# Designing a nanobody against an archaeal pyridoxamine 5'-phosphate oxidase domain protein

The target was an archaeal pyridoxamine 5'-phosphate oxidase N-terminal domain-containing protein.

Target sequence: MTRHTDYIINLSLIEILMERIEKYLKKHNTMTIATVGKKGISAAAVFYAETKKCDYLVFVSSSKSEHIANSLVEKRCAVTIQNDGLDWEIIKGLQIKGNVELADENDWNIYFEKFPYIKDNKTLSKSLEKVDLYKFTFSWARLIDNSKGFGNRFEINY

Starting nanobody, numbered sequentially: QVQLVESGGGSAQPGGSLRLSCAVSGSPIWAYKTGWFRQAPGKQRELVARISSFGGTTNYADSVKGRFTISRDNGWNTVYLQSNSLKPEDSAVYYCNVERTIRVLNKTYNYWGQGTQVTVSS

Predicted complex (target, then binder):
């Protein structure tokens, strides 16, 4: 009884944790990506779009950016997504580890689903002519939520 | 797999019109440069009309300006060439093209359809 109940509760908890991460990703549109390469460490903010299953994120960057140059040497990277300007009692944020690589051809559909207004803005559309699309695939994530208790956090391996 | 299927070719009288269509699968067309080329017997393949990625800037060969219009439909993932005021010299096989550039790799890939014949009687 106890072992079967613990197993079912643990599966339900994992699903709840995954759903909270999904909701957080869908509610935000900017991430800071930290990369390392031959010339050192880079941290950069980029707009991102999540897949429906929230198993990876897509983002655009210039091929000349330091974080892309780093990713050609070392694909492992870290990401943070957080609210800003919150009181300490309600701080909430997401930390993710994973890999960066070129996105698949159809991943552009994911990007434009989240940012449909780019098509109607000449400046934004033209800026996309100078970028490539990348994907960041998760290996581990941590959601921090002080509103559920100071230092409350939970982690998932992918 | 990017696949391109042209349709809408055929015969026309001088001054007539044809609407060429290119259905694209495996790639969202508005994220890439797309266009129409043509090749007449014994001649080199030449650009007819092109629409740029994202912003949709169009470019036309001088020989077709004012007569041909390129457009695209993102919902149907289809590129069109509205060919008006046709002349016998417009007779050629028309090819749909999608051009994908991957800047970090310094590579450009071109995808071509099988072609559709346009014949304008003299």
């Amino acid at each position: 009884m106890t072992r079967h109940t613990d197993y079912i509760i643990n599966l339900s908890l994992i699903e709840i944790l995954m759903e909270r991460i999904e909701k957080y990703l869908k509610k935000h549109n900017t991430m800071t990506i930290a990369t390392v390469g031959k010339k050192g460490i880079s941290a950069a903010a980029v707009f991102y779009a999540e897949t429906k299953k929230c198993d990876y994120l897509v983002f655009v960057s210039s091929s000349k950016s330091e974080h892309i140059a780093n990713s050609l040497v070392e694909k492992r990277c870290a990401v943070t997504i957080q609210n800003d300007g919150l009181d300490w009692e309600i701080i909430k944020g997401l930390q993710i580890k994973g890999n960066v690589e070129l996105a698949d051809e159809n991943d552009w559909n994911i990007y434009f689903e989240k940012f449909p207004y780019i098509k109607d803005n000449k400046t934004l559309s033209k800026s996309l002519e100078k970028v490539d699309l990348y994907k960041f695939t998760f290996s581990w994530a941590r959601l921090i939520d002080n509103s559920k208790g100071f230092g409350n956090r939970f982690e998932i391996n992918y | 797999q990017v696949q391109l299927v042209e349709s809408g070719g055929g015969s026309a009288q001088p001054g007539g019109s044809l609407r060429l269509s290119c259905a694209v699968s495996g790639s969202p067309i508005w994220a890439y440069k797309t266009g129409w080329f043509r090749q007449a017997p014994g001649k080199q393949r030449e650009l007819v009309a092109r629409i740029s990625s994202f912003g949709g800037t169009t470019n036309y060969a001088d020989s077709v300006k004012g007569r041909f219009t390129i457009s695209r439909d993102n919902g149907w993932n289809t590129v069109y060439l509205q060919s008006n005021s046709l002349k016998p010299e417009d007779s050629a096989v028309y090819y749909c093209n999608v051009e994908r550039t991957i800047r970090v790799l310094n590579k450009t890939y071109n995808y071509w359809g099988q072609g559709t014949q346009v014949t304008v009687s003299s």

All structures and binding outcomes here were computed, and none was measured.

## Round 1

The nanobody first received S27D+F54L+T101S. Its Phe54, in CDR2, had rested against the target's Trp108, Phe112, Ser125, Leu128 and Glu129, while Ser27 and Thr101 only grazed the surface. Computed binding fell sharply, and the parent sequence was kept. No reliable pose emerged, possibly because leucine covered this largely hydrophobic patch less well.

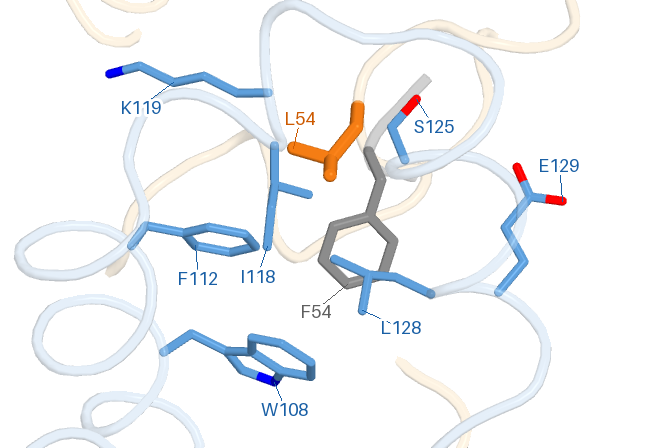
F54L near target Trp108, Phe112 and Leu128, with the old side chain gray, the new one orange and target residues blue. In every panel, a dashed line is a polar contact in that particular model; only those that persist from model to model count as bonds in the text.

## Round 2

In P28N+W30Q+G55Q+L105W, the binder's Pro28 had touched target Asn109, Trp30 had lain against Phe112 and Lys119, and Leu105 had met Leu102; Gly55 was peripheral. The variant was expected to be a much weaker binder and was dropped. It could not be placed with confidence, leaving the cause uncertain.

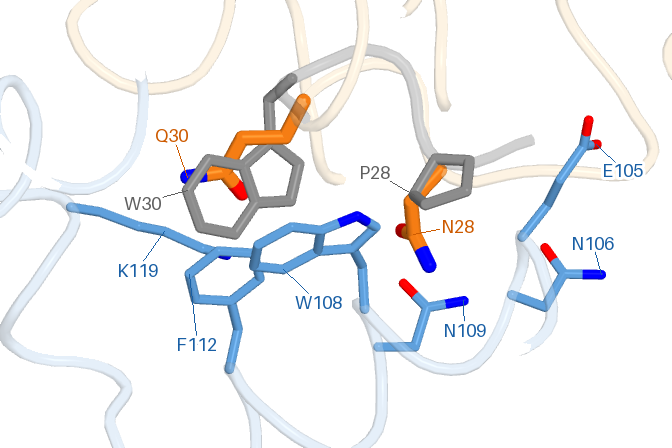
P28N and W30Q laid onto the parent's pose, near target Asn109, Phe112 and Lys119.

## Round 3

P28N+W30I+S52G+R103F revisited two CDR1 positions and altered Ser52, which brushed target Glu129. It also replaced Arg103 in CDR3, which had hydrogen-bonded to the backbone of target Glu129 and Val131 and, through its own backbone, to Asp132. Computed binding was essentially unchanged, so the parent sequence stayed.

Asn28 hydrogen-bonded to target Asn109, Ile30 met Trp108 and Phe112, and Phe103 lay along residues 129–132, keeping the Asp132 bond. The binder's Phe54 lost touch with Ser125 and Glu129, so gains and losses may have cancelled.

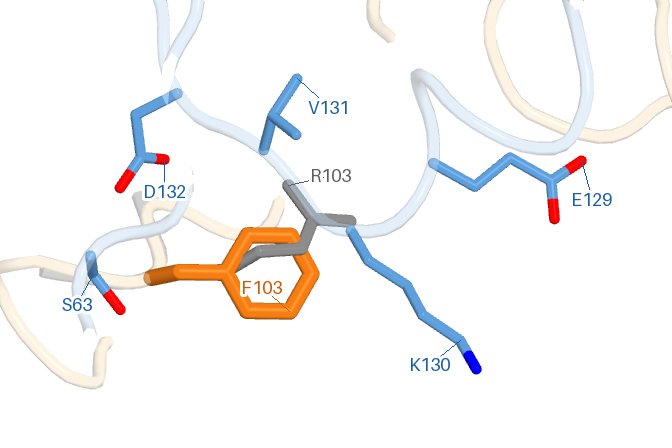
R103F beside target Glu129, Lys130, Val131 and Asp132.

## Round 4

F54L+R103K+V104L+Y111S changed the binder's Phe54 and Arg103 together with Val104, which had contacted target Ser63, Leu72 and Leu102 and made a backbone hydrogen bond to Asp132. Tyr111 had only skimmed Glu105. The set was computed to be highly unfavorable and was discarded. No dependable complex was modelled, perhaps because CDR2 and CDR3 contacts were disturbed at once.

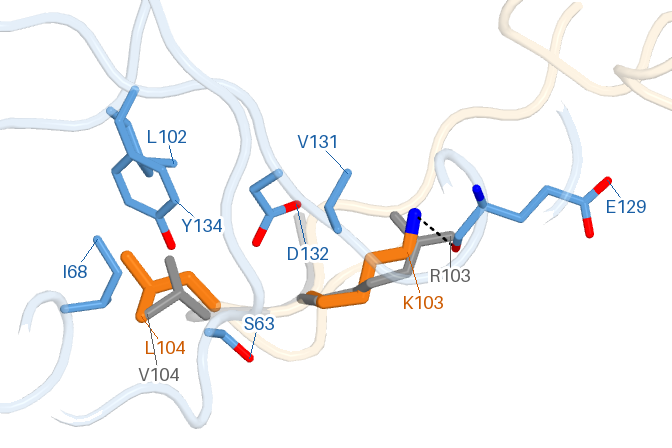
V104L and R103K near target Ser63, Leu102, Glu129 and Asp132.

## Round 5

S52A+S53L+G55N altered three small CDR2 residues, each in light contact with target Glu129. The variant was inferior by the score and was not kept. Its pose was uncertain, and such faint original contacts did not explain the loss.

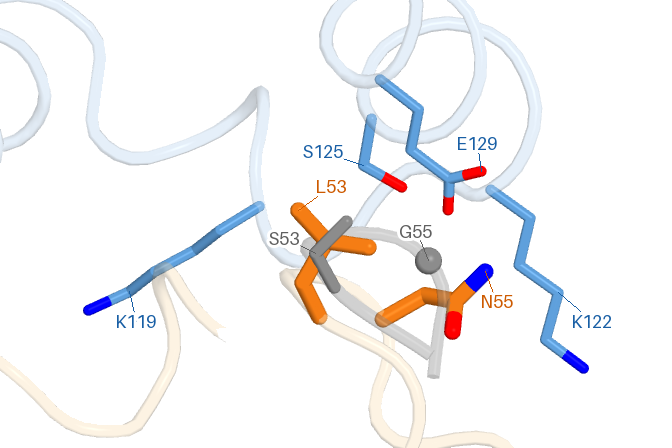
G55N and S53L near target Lys122, Ser125 and Glu129.

## Round 6

P28N+W30Y+K33P+R103F repeated two mutations from round 3, put tyrosine where Trp30 had met target Phe112 and Lys119, and replaced Lys33, which had no lasting contact. Predicted binding dropped steeply, leaving the parent sequence in place. No trustworthy pose was found. Since P28N and R103F had been tolerated before, suspicion fell on Tyr30 or Pro33, which may have distorted the loop.

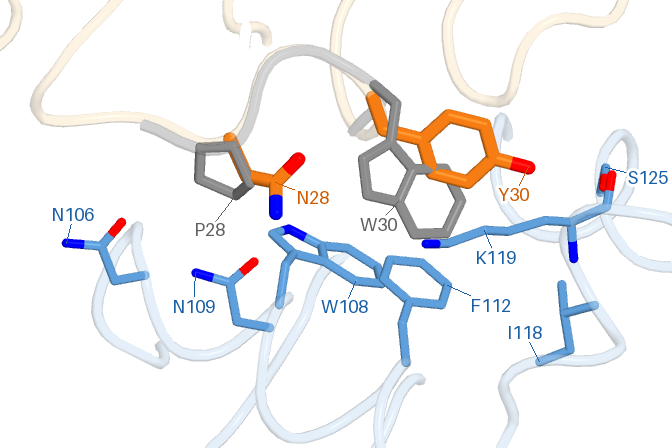
P28N and W30Y laid onto the parent's pose, near target Trp108, Asn109 and Phe112.

## Round 7

P28L+F54Y+L105F+Y111F added a hydroxyl to the binder's ring at 54 and changed the residues touching target Asn109, Leu102 and, marginally, Glu105. This design was far inferior by the score and was set aside. It had no convincing pose. A hydroxyl may be costly to bury among the target's Trp108, Phe112 and Leu128, though the other mutations could equally have been responsible.

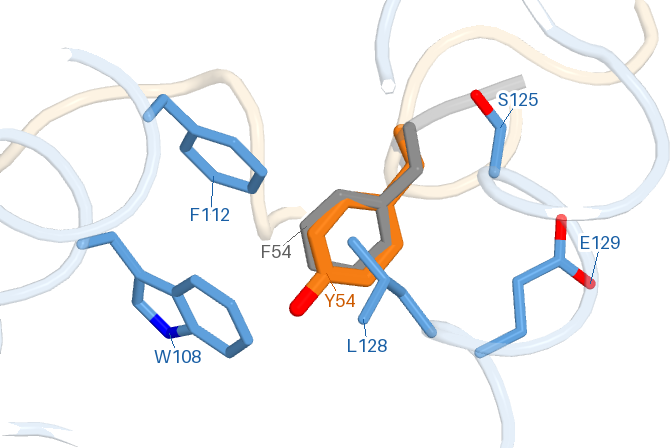
F54Y laid onto the parent's pose, among target Trp108, Phe112 and Leu128.

## Round 8

G55S+R103H replaced the binder's Gly55, which hardly reached target Ser125 and Glu129, and Arg103, which ran beside residues 129–132. Computed binding went up, and this became the parent sequence.

Ser55 hydrogen-bonded to target Glu129, touched Lys126, and used its backbone to bond with Lys122 and Glu129. His103 gave up the hydrogen bond to Val131 but kept those to Glu129 and Asp132 and lay against residues 130–132. The small hydroxyl side chain plausibly suited the charged helix face, although either mutation could have supplied the gain.

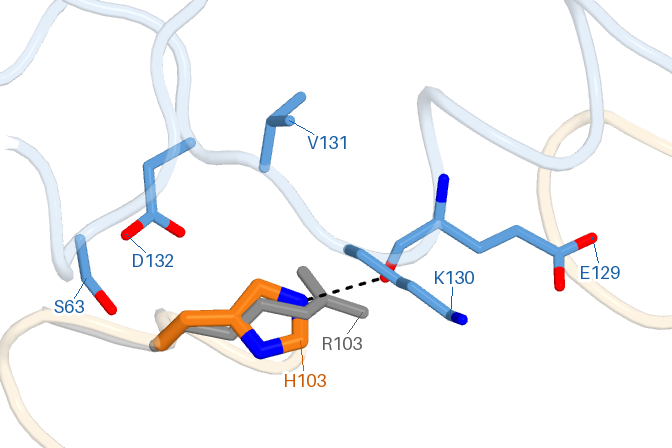
R103H alongside target Glu129, Lys130, Val131 and Asp132.

## Round 9

P28Y+S52T+T101G+V104F put aromatic rings in place of the binder's Pro28, next to target Asn109, and Val104, next to Ser63, Leu72 and Leu102. Ser52 and Thr101 had been marginal. The variant was expected to be a weaker binder and was not adopted.

Tyr28 nevertheless reached target Trp108, Phe112 and Lys119, and Phe104 added Ile68 and Tyr134. These richer contacts did not account for the decline; Gly101 may have made CDR3 too flexible.

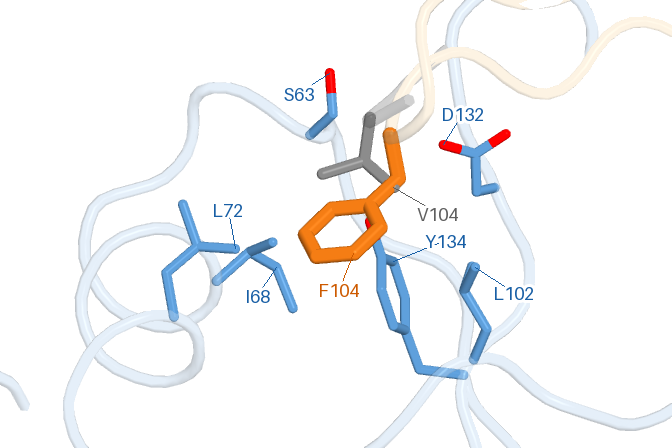
V104F among target Ser63, Ile68, Leu72, Leu102 and Tyr134.

## Round 10

In P28N+A31V+N110Q, the binder's Pro28 had touched target Asn109, Ala31 had touched Trp108, and Asn110 had no regular partner. The combination was computed to be favorable and was carried forward.

Asn28 again hydrogen-bonded to target Asn109, while Val31 spanned Glu105 and Trp108; Gln110 made no steady contact. The binder's Val104 traded Leu102 for packing against Asp132 and Tyr134, and Ser55 lost its backbone bond to Glu129. A polar partner for Asn109 and slightly more bulk against Trp108 probably improved the fit of CDR1.

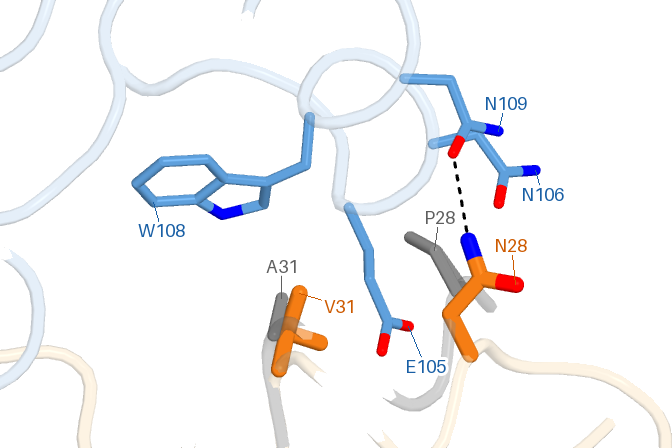
P28N and A31V near target Glu105, Trp108 and Asn109.

## Round 11

Y32W+F54D+S55P changed the binder's Phe54 and its hydrogen-bonding residues Tyr32 and Ser55, partners of target Glu105 and Glu129 respectively. Computed binding went down heavily, and the parent sequence stood. The model gave no credible pose. Aspartate would have brought a negative charge into a hydrophobic patch beside Glu129, and proline lacks serine's hydrogen-bond donors.

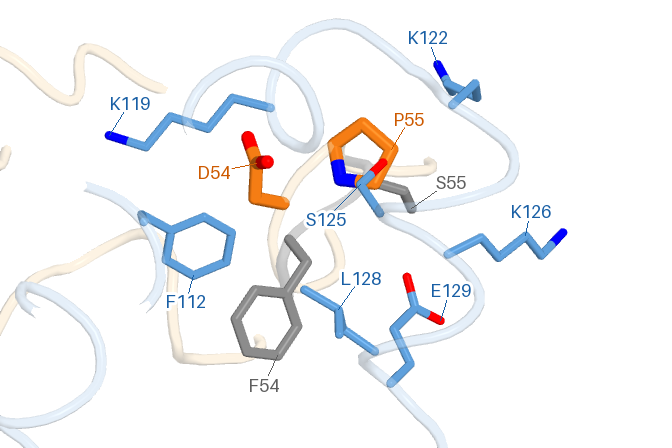
F54D and S55P laid onto the parent's pose, near target Phe112, Lys126 and Glu129.

## Round 12

Next came S27T+V31P+S53R+V104R. The binder's Ser27 had hydrogen-bonded to target Glu105, Val31 had met Glu105 and Trp108, Ser53 had grazed Glu129, and Val104 had sat among Ser63, Leu72, Asp132 and Tyr134. The result was expected to be a far weaker binder and was rejected.

Arg53 bonded to the target backbone at Glu129 and Val131, but Thr27 and Pro31 lost Glu105, and Ser55 lost its bond to Glu129. Arg104 placed a charge against Leu72, Leu102 and Tyr134, probably a poor match for those nonpolar surfaces.

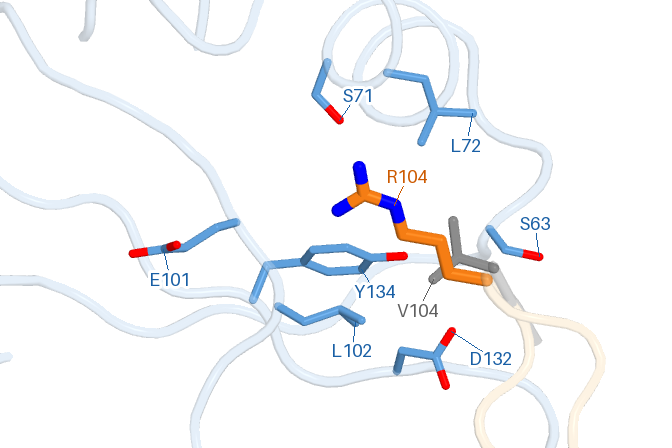
V104R near target Leu72, Leu102, Asp132 and Tyr134.

## Round 13

I29L+S53P+T57D+E99A involved three binder residues without steady target contacts, plus Ser53 at the edge of target Glu129. The design was superior by the score and became the parent sequence.

Asp57 formed salt bridges with target Lys122 and Lys126, and Pro53 settled against Glu129. Leu29 and Ala99 remained without steady contacts, and Val104 stopped packing against Asp132. Pairing an acid with neighboring lysines on one helix face was the likeliest benefit, though it was never tested alone.

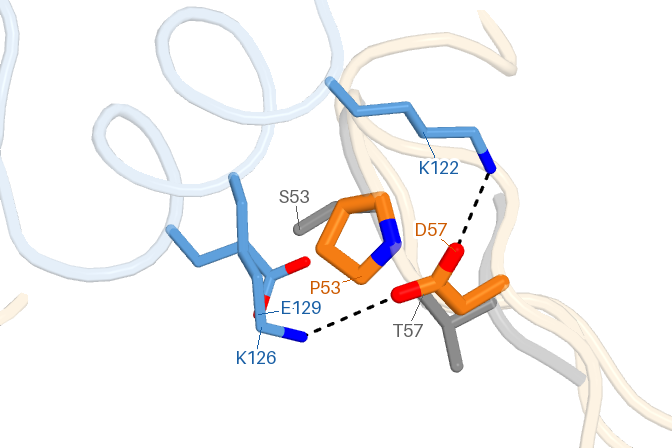
T57D and S53P beside target Lys122, Lys126 and Glu129.

## Round 14

S27G+H103P+V104L changed the binder's Ser27, now only lightly touching target Glu105, and the His103–Val104 pair, whose backbones both hydrogen-bonded to Asp132. The mutations were computed to be strongly unfavorable and were not retained.

Pro103 made only glancing contacts, and both backbone bonds vanished, although Leu104 still filled the site by target Leu72 and Tyr134. Proline has no amide hydrogen and restricts backbone shape, so it probably broke the pairing with the target strand.

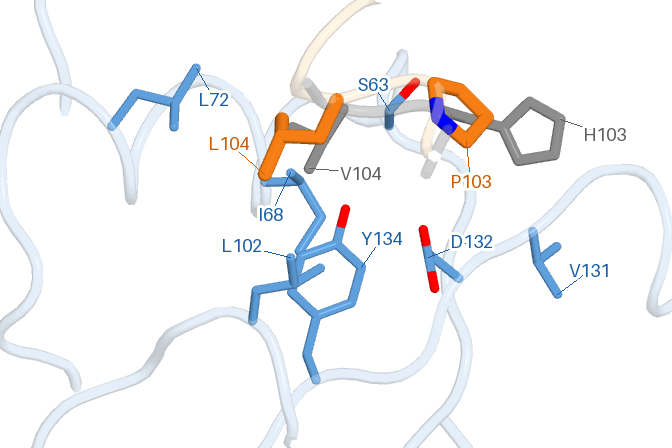
V104L and H103P near target Leu72, Val131, Asp132 and Tyr134.

## Round 15

F54L+R100K made two conservative changes to the binder, at the ring beside target Trp108 and Phe112 and at the arginine salt-bridged to Glu105. Computed binding fell a long way, so the parent sequence remained.

Leu54 kept target Phe112, Ser125 and Leu128 but lost Trp108 and Glu129, and Ser55 lost its backbone bond to Lys122. Lys100 scarcely reached Glu105. Preserving hydrophobicity and charge was apparently not enough without the original shapes and reach.

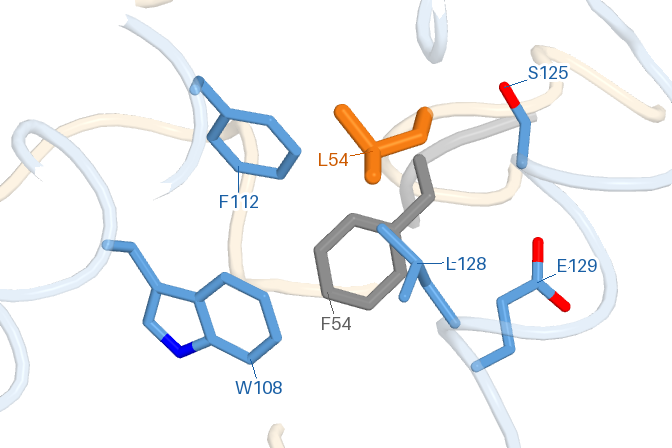
F54L among target Trp108, Phe112, Ser125, Leu128 and Glu129.

## Round 16

Y32D+F54V replaced the binder's Tyr32, which lay against and hydrogen-bonded to target Glu105, and Phe54 in its broad patch. The variant was markedly inferior by the score and was abandoned.

Val54 touched only target Ser125, while Asp32 put a negative charge close to Glu105. The binder's Val31 also lost Glu105, and Ser55 its backbone bond to Lys122. Repulsion and an underfilled patch probably both contributed.

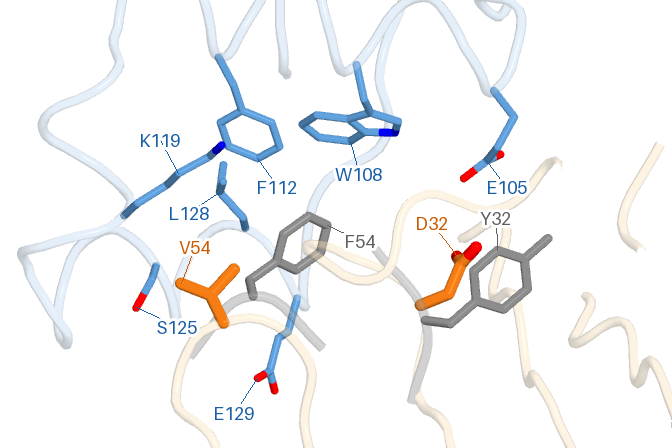
F54V and Y32D near target Glu105, Trp108, Phe112 and Ser125.

## Round 17

Y32F+S52V+D57F+R100T changed the binder's Tyr32 and Arg100, both partners of target Glu105, along with Asp57, paired with Lys122 and Lys126, and the peripheral Ser52. A much weaker binder was predicted, and the parent sequence was retained. No pose was assigned with confidence, plausibly because the hydroxyl and charges that had matched these target residues were gone.

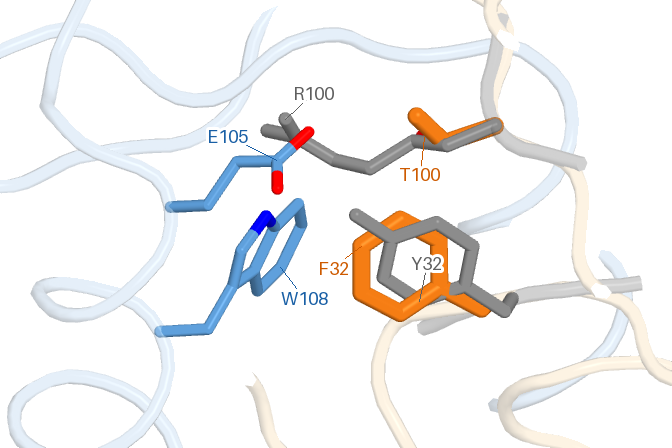
R100T and Y32F near target Glu105 and Trp108.

## The resulting design

The best design came from round 13 and carried G55S+R103H, P28N+A31V+N110Q and I29L+S53P+T57D+E99A. It was expected to be a far stronger binder than the starting nanobody, and its interface was modelled with confidence.

Final sequence: QVQLVESGGGSAQPGGSLRLSCAVSGSNLWVYKTGWFRQAPGKQRELVARISPFSGDTNYADSVKGRFTISRDNGWNTVYLQSNSLKPEDSAVYYCNVARTIHVLNKTYQYWGQGTQVTVSS

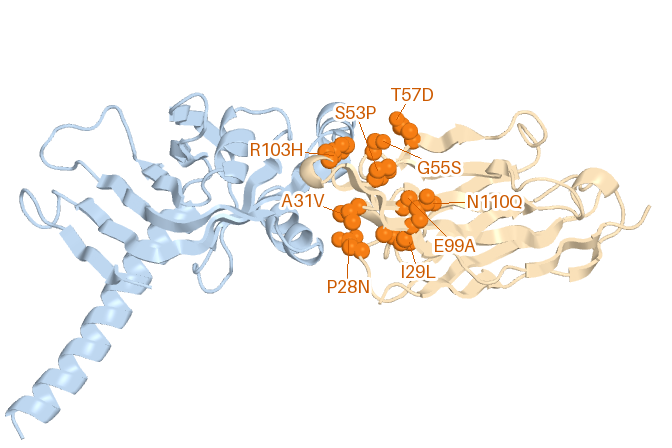
The final complex, with the target pale blue, the binder pale orange and side chains that differ from the start as orange spheres.

## What the predictions favored

Mutations always came in groups, so individual preferences remained inferences. The predictions favored phenylalanine at binder position 54, against target Trp108, Phe112 and Leu128, with Trp30 and Val31 covering adjacent surface. Every variant that replaced Phe54, even with leucine or tyrosine, had much weaker computed binding.

Around that patch, they favored complementary polar groups: binder Tyr32 and Arg100 for target Glu105, Asn28 for Asn109, Ser55 for Glu129, and Asp57 for Lys122 and Lys126. In CDR3, they favored backbone bonds from positions 103 and 104 to target Asp132, with histidine or a similarly accommodating residue at 103, valine at 104, and Ile102 and Leu105 against target Leu102.

The changes to avoid, by these predictions, were a smaller or more polar residue at 54, an acid beside target Glu105, loss of the salt bridges, proline at 103, and added bulk or charge at 104.